Researcher: The target is a DUF397 domain-containing protein from Streptosporangiales.

Target sequence: MTRSPALDHAYWHSCNGGQCVEVAVLDGKVWVRGSQDADGAVLPFSVDEWSDFIRGVKDGRFDLERLAPGA

Starting antibody Fv, numbered sequentially along each chain: VH: QVQLLESGGKLVKPGGSLRLSCAASGFTFSDHDMIWIRQAPGKGLEWISYINALDGFSIYADSLMGRFTISRDNAKNSLYLQMNSLRTEDTAVYYCARQSVEEDSSGLYTPKLAHWGQGTLVTVSS VL: DIVMTQSPLSLPVTPGEPASISCRSSQSRRRRRRIRYLEWYLQKPGQSPQLLIYLVSNRASGVPDRFSGSGSGTDFTLKISRVEAEDAGVYYCMQSRNQRYTFGGGTKVEIK

Predicted starting complex, target first:
Amino acid sequence: MTRSPALDHAYWHSCNGGQCVEVAVLDGKVWVRGSQDADGAVLPFSVDEWSDFIRGVKDGRFDLERLAPGA
Amino acid sequence: QVQLLESGGKLVKPGGSLRLSCAASGFTFSDHDMIWIRQAPGKGLEWISYINALDGFSIYADSLMGRFTISRDNAKNSLYLQMNSLRTEDTAVYYCARQSVEEDSSGLYTPKLAHWGQGTLVTVSS
Amino acid sequence: DIVMTQSPLSLPVTPGEPASISCRSSQSRRRRRRIRYLEWYLQKPGQSPQLLIYLVSNRASGVPDRFSGSGSGTDFTLKISRVEAEDAGVYYCMQSRNQRYTFGGGTKVEIK
């Protein structure tokens, strides 16, 4: 039995043209998947959630030094 | 109820231009990507173009050679197709269709084209 | 580009008998892609196409269970276990990938 695809219908953008977090816009939402997991989970986010996430990225909130345990 | 209504189809001469409209109601238009499909008389279905709901990113069938432009106005719940340099081969019924992506009971997201308009006829003839 | 080829082009069927329609993808590029999102549509005379099957084998809402879809990779089949008069029309398969859509050429089902 073939497992369902990781939403290959969508037009996915990768951050370096290789193995990376991939992002798509489809039906008014932002979708995220891992490029190494073709059958893995696909996560939807609202535009507002994505905007907040991107603001956090630009502010360095998700830098590894801030995410490490004991920070 | 989801409703899609195409309009603007008429007789035009080769080389002319025409703009089609698709009026949407019964759903949140800005939550759905949209497509145009056409069907020449006695022929099969042919995809024309796609437009993203959020940023208007658009994709076209290669056979159009840059002659058509898809656009949308989310405030007016409307989808458009601008057709330029029309040829007799563009004679067809033009349909708009709404895409949706639904999550099934297993958590899998599945795209569908379940809602189509009734079509509008474009005739390109001398 | 992907080409979707349907067979037969025309299918006369006696009411109550089964019908089977084939859809096959082909590509001219060196690497072939598996078709994952495959839909089937029925267009009755004078009407817009209506969705019958999505994701290869899932029946759309309101579609009778006499319709079934199967297949994988490049070869797909729509079956009607017992054709009824209301099933007459033209059947199309359609695939989508990267927001591009390709329809098969159609199969006209006629009730004899």

Modeller: All structures and outcomes here are computed, with each verdict coming from a predicted interface rather than an experiment.

Researcher: Take H:N52K+L:Y37I, in CDR-H2 and CDR-L1, with H: and L: marking the antibody chains and target residues unprefixed. What do the old residues touch?

Modeller: The starting design, our reference, has no reliable pose, so I cannot say. This mutant is predicted to bind more weakly. It has no reliable pose either, leaving the drop unexplained.

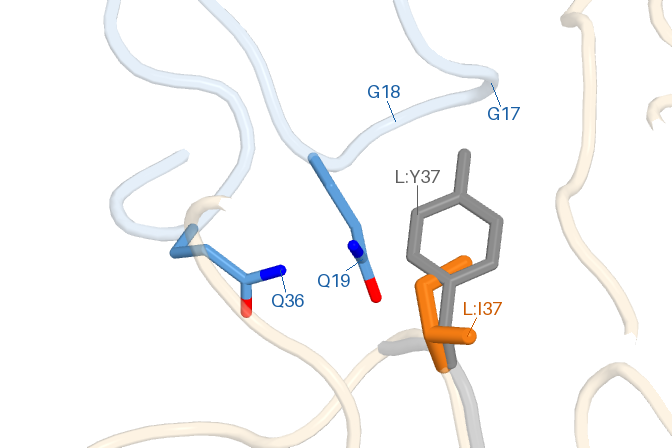
L:Y37I near target G17, G18, Q19 and Q36, with the old binder laid onto the new pose; old side chains are gray, new ones orange and target residues blue. In every panel, a dashed line is a polar contact in that particular model; some don't hold up in repeat predictions, and the text doesn't count them.

Researcher: What about H:H32Y+H:N52E, in CDR-H1 and CDR-H2?

Modeller: Again the old residues have no known partners. The pair is inferior by the score, and its placement is too uncertain to suggest why.

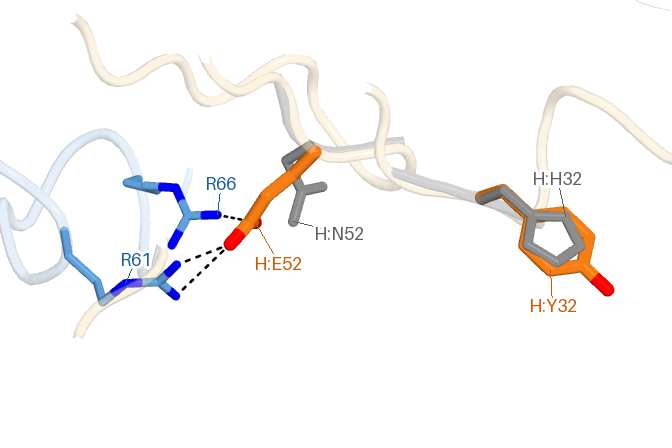
H:N52E and H:H32Y with target R61 and R66, the old binder laid onto the new pose.

Researcher: And H:D33Y+H:L108I, in CDR-H1 and CDR-H3?

Modeller: Neither original has assignable contacts. The mutant is a poorer predicted binder, still without a settled pose, so the starting design remains the reference.

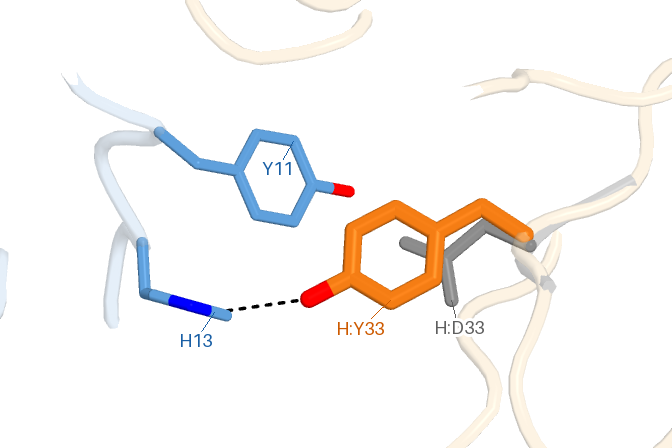
H:D33Y with target Y11 and H13, the old binder laid onto the new pose.

Researcher: How does H:Q99H+H:L108N fare, both in CDR-H3?

Modeller: From that same unplaced start, it is predicted to bind more tightly and becomes the reference. A credible pose emerges: H:H99 hydrogen-bonds to target H9 and D27 and rests against D27, while H:N108 meets S4. Histidine offers polar nitrogens on a flat ring, which may let it link two target loops, though this pair cannot apportion the credit.

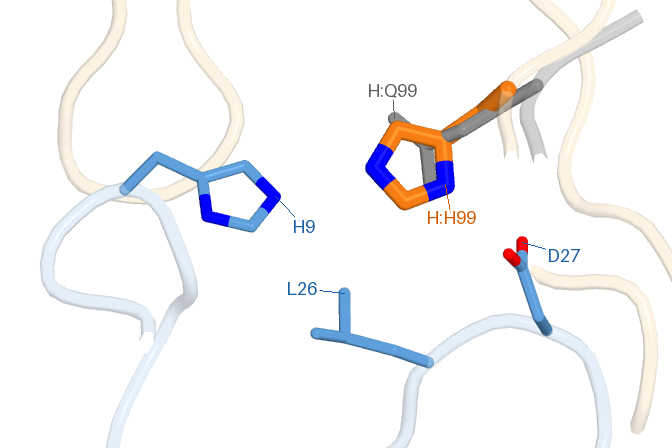
H:Q99H with target H9, L26 and D27.

Researcher: In CDR-H3, H:V101 lies against target L7 and W31, with its backbone hydrogen-bonded to D27. In CDR-L3, L:S96 grazes H9. What does H:V101E+L:S96T do?

Modeller: It is predicted to diminish binding sharply, and the pose is no longer trustworthy. Glutamate would put a charge on a hydrophobic patch, close to acidic D27. That is a plausible cause, but the threonine may contribute.

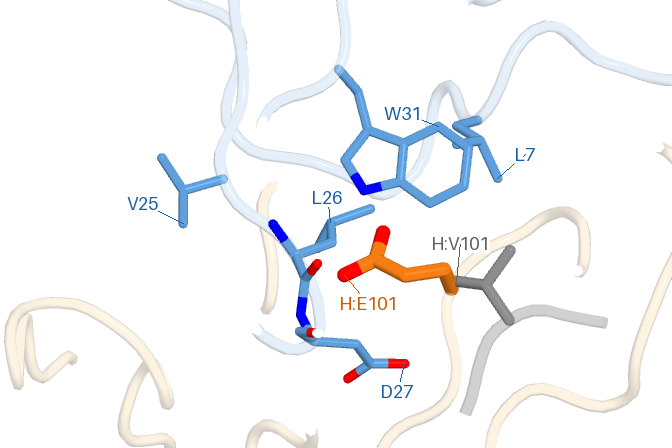
H:V101E laid onto the earlier pose, with target L7, V25, L26, D27 and W31.

Researcher: Consider H:T110V+L:Y37T. The CDR-H3 threonine has no consistent partner, while the tyrosine covers target P5, L7, D8 and H9 and hydrogen-bonds to the L7 backbone.

Modeller: This mutant is superior by the score, so both edits carry forward. H:V110 also lacks a consistent partner, and L:T37 only brushes H9. The contacts do not explain the gain, but the tyrosine's broad coverage appears dispensable.

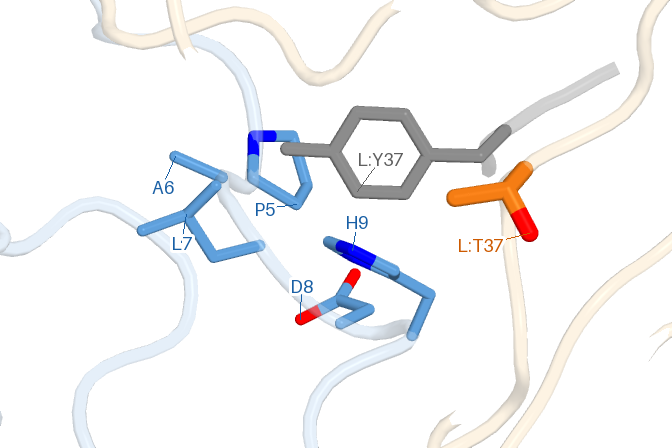
L:Y37T with target P5, A6, L7, D8 and H9.

Researcher: Next is H:H32Y+H:L54I. The histidine skims target D27, and the CDR-H2 leucine sits against V25 and V47.

Modeller: Predicted binding is essentially unchanged, and the reference stays. Tyrosine skims D27 too, while isoleucine keeps V47 and trades V25 for G28. Elsewhere H:D33 gains contact with D27, H:Y109 with L7, and L:R32 with the S35 backbone, without net benefit. Either aliphatic shape seems acceptable at H:54.

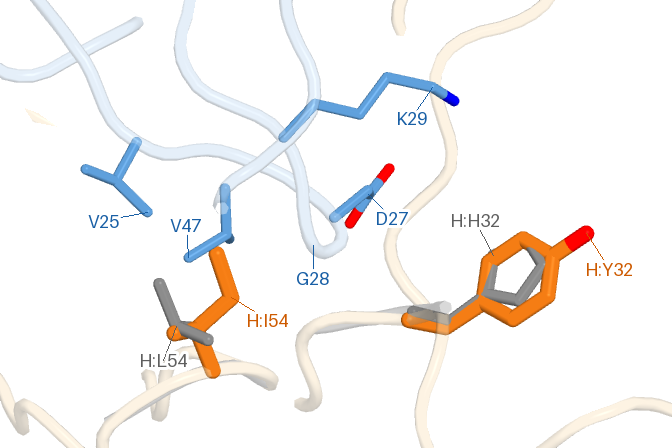
H:L54I and H:H32Y with target V25, D27, G28, K29 and V47.

Researcher: H:P111, in CDR-H3, contacts target L7 and H9. What happens with H:P111H alone?

Modeller: The edit is predicted to boost binding and joins the reference. Histidine keeps the H9 contact, and H:Y109 takes up L7, although H:N52 loses a hydrogen bond to the V25 backbone. The ring may suit H9, or removing proline may let the loop settle differently.

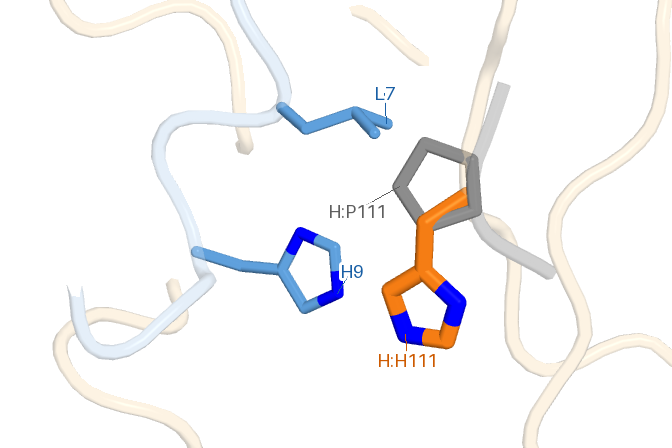
H:P111H with target L7 and H9.

Researcher: H:H99 now hydrogen-bonds to target H9 and D27 and presses against L26 and D27. How about H:H99N?

Modeller: By the model, it is less likely to bind. Asparagine preserves both hydrogen bonds but loses the packing. H:V101 picks up L26 and L:S96 engages H9, while H:Y109 leaves L7 and L:R33 loses target R33 and G34. I infer that the histidine ring supplies a fit that hydrogen bonding alone cannot replace.

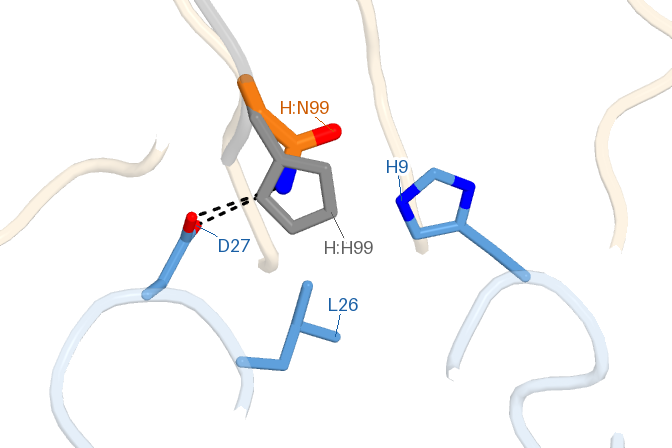
H:H99N with target H9, L26 and D27.

Researcher: Then H:D31N+L:S96D? The CDR-H1 aspartate has only glancing contact with target D27, as does the serine with D8 and H9.

Modeller: That is a far poorer predicted binder, with no dependable pose. A new aspartate could be repelled by D8. Repulsion would not cover the earlier threonine mutant, though, so L:96 may simply need a small residue. Both were paired edits, leaving this tentative.

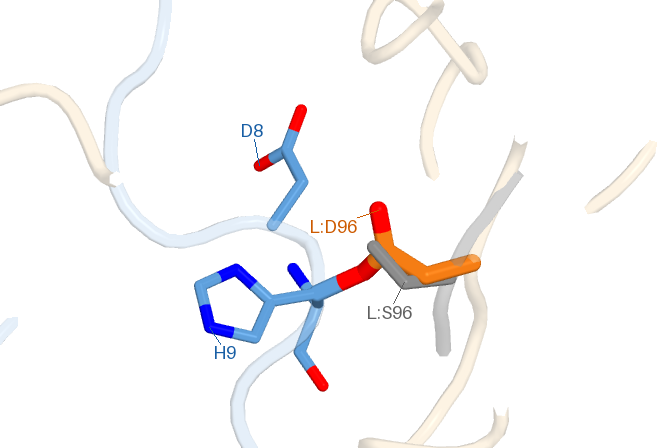
L:S96D with target D8 and H9.

Researcher: What of H:L54I+H:H99V? The leucine contacts target V25 and V47, and the histidine engages H9, L26 and D27.

Modeller: It is predicted to bind much more weakly, and the model cannot place it reliably. Since isoleucine at H:54 is tolerated in the earlier pair, suspicion falls on valine, which has neither histidine's ring nor its side-chain hydrogen bonds.

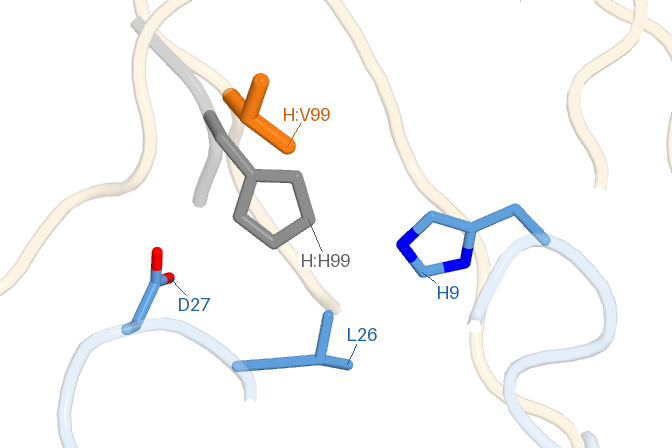
H:H99V laid onto the earlier pose, with target H9, L26 and D27.

Researcher: L:Y101, in CDR-L3, just reaches target H9. What does L:Y101R give?

Modeller: A mutant that is inferior by the score. Arginine touches H9 just as lightly, but other contacts shift. H:N52 regains the V25 backbone and H:F57 meets Y11, while H:N108 loses P5 and L:R33 loses target R33 and G34. The effect looks indirect, perhaps because tyrosine supports the neighbouring loops.

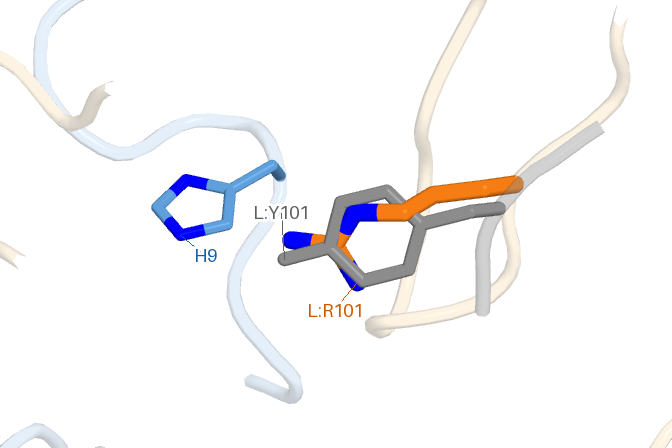
L:Y101R with target H9.

Researcher: Now H:V101I+H:N108L. The valine has its contacts with target L7, W31 and D27, and the asparagine leans on P5.

Modeller: Together they are predicted to diminish binding greatly, leaving no convincing pose. Isoleucine is still hydrophobic but, like glutamate, larger than valine, so space beside L7 and W31 may be tight. This pair cannot exclude the leucine as the cause.

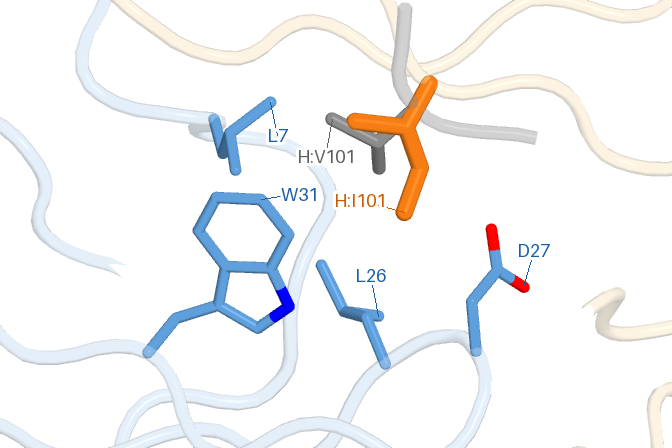
H:V101I laid onto the earlier pose, with target L7, L26, D27 and W31.

Researcher: In H:Y50L+L:Q99T, the CDR-H2 tyrosine grazes target L26. The CDR-L3 glutamine pairs backbone to backbone with H9, contacts A10 and L26, and hydrogen-bonds to the Y11 backbone. What is the result?

Modeller: The model makes it far less likely to bind. Threonine retains H9 and A10 but loses L26 and Y11, probably because it is too short. H:L50 makes no lasting contact and H:D33 also leaves L26, although H:V101 gains L26 and H:L54 gains G28. Either edit could be responsible for disturbing the fit around L26.

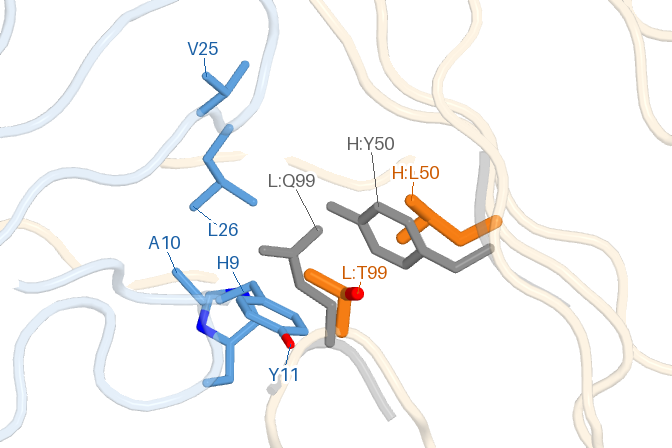
L:Q99T and H:Y50L with target H9, A10, Y11, V25 and L26.

Researcher: H:V110 by now rests on target P5, and H:H111 on H9. How does H:V110T+H:H111I compare?

Modeller: It is markedly inferior by the score. Threonine loses P5, plausibly because its hydroxyl suits that nonpolar ring less well. Isoleucine still touches H9, but L:Q99 loses Y11 and L26. New contacts from H:N52 to V25, H:V101 to L26 and L:R36 to D8 do not compensate. The disturbance seems to spread beyond CDR-H3, with neither edit isolated.

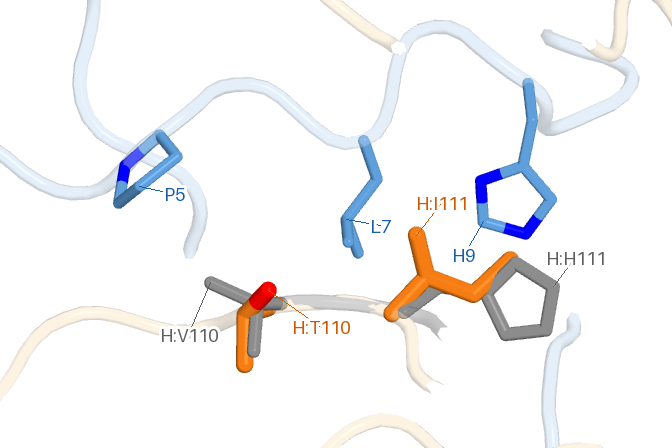
H:H111I and H:V110T with target P5, L7 and H9.

Researcher: And H:N52L+H:S100G? The asparagine is at the edge of target V25, and the CDR-H3 serine at the edge of D27.

Modeller: This one is a better predicted binder and becomes the reference. Both contacts remain marginal, so they do not account for it. Leucine might suit nonpolar V25, or glycine might ease the backbone between H:H99 and H:V101.

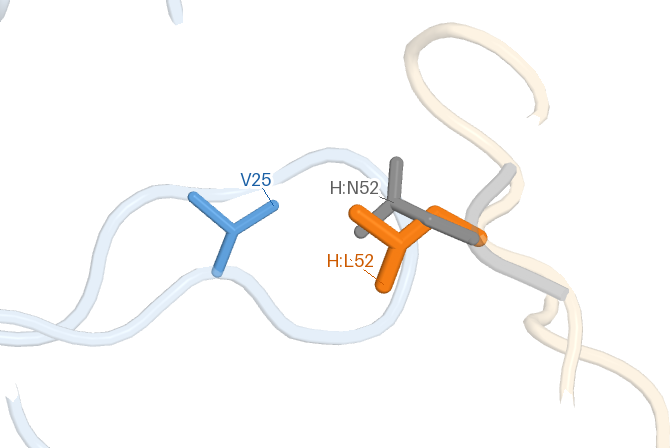
H:N52L with target V25.

Researcher: Consider L:R33E+L:R36N, in CDR-L1. L:R33 lies against target R33 despite their like charges and hydrogen-bonds to the G34 and D37 backbones. L:R36 forms a salt bridge with D8.

Modeller: The two designs are about level by the score, so the reference stands. Glutamate finds no stable partner, even with target R33 available, while asparagine contacts and hydrogen-bonds to D8. Relief of repulsion may offset the lost bonds, or these contacts may contribute little.

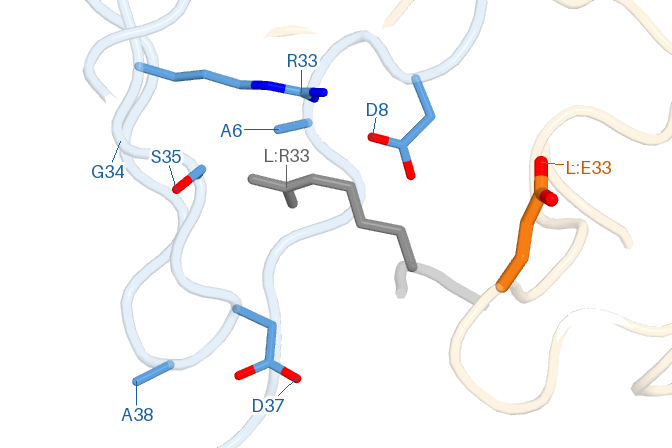
L:R33E with target A6, D8, R33, G34, S35, D37 and A38.

Researcher: H:N108 contacts target S4 and P5. What does H:N108L do by itself?

Modeller: It leaves predicted binding about the same and is not kept. Leucine holds S4 and lets go of P5. That tolerance points to H:Q99H as the source of the early gain and H:V101I as the source of the later loss, although the backgrounds differ.

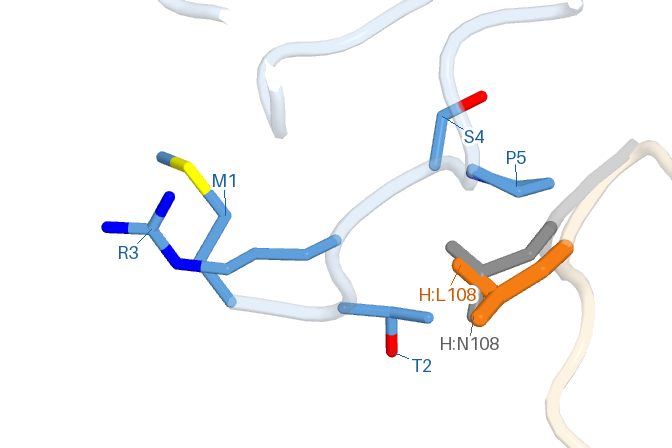
H:N108L with target M1, T2, R3, S4 and P5.

Researcher: Which design is best overall?

Modeller: The one carrying H:N52L+H:Q99H+H:S100G+H:L108N+H:T110V+H:P111H+L:Y37T. It is predicted to bind far more tightly than the start, though its interface is only moderately confident.

Its sequence: VH: QVQLLESGGKLVKPGGSLRLSCAASGFTFSDHDMIWIRQAPGKGLEWISYILALDGFSIYADSLMGRFTISRDNAKNSLYLQMNSLRTEDTAVYYCARHGVEEDSSGNYVHKLAHWGQGTLVTVSS VL: DIVMTQSPLSLPVTPGEPASISCRSSQSRRRRRRIRTLEWYLQKPGQSPQLLIYLVSNRASGVPDRFSGSGSGTDFTLKISRVEAEDAGVYYCMQSRNQRYTFGGGTKVEIK

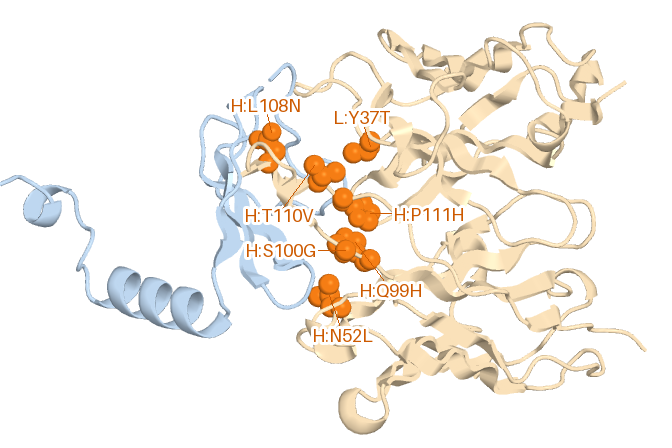
The whole final complex, with the target pale blue, the binder pale orange and side chains that differ from the start as orange spheres.

Researcher: What does this target want from a binder?

Modeller: The predictions favor gripping its P5 to Y11 loop together with the V25 to D27 segment. Single edits support histidine at H:99, combining packing with hydrogen bonds to H9 and D27, histidine at H:111 against H9, and tyrosine over arginine at L:101.

With less certainty, they favor compact hydrophobic valines at H:101 against L7 and W31 and at H:110 against P5, an aliphatic residue at H:54 against V47, and glutamine's reach at L:99 toward Y11 and L26. In the final model, H:Y109 also covers L7, W31 and P44, H:D33 engages L26 and D27, and L:N98 pairs with the H9 backbone, though none is varied in this pose. Leucine at H:52, glycine at H:100 and threonine at L:37 come with paired gains, while H:108 and the CDR-L1 arginines L:R33 and L:R36 look more forgiving.

The predictions argue against removing the ring at H:99 and, more tentatively, against adding charge or bulk at H:101 or L:96, or shortening L:99 together with replacing H:Y50.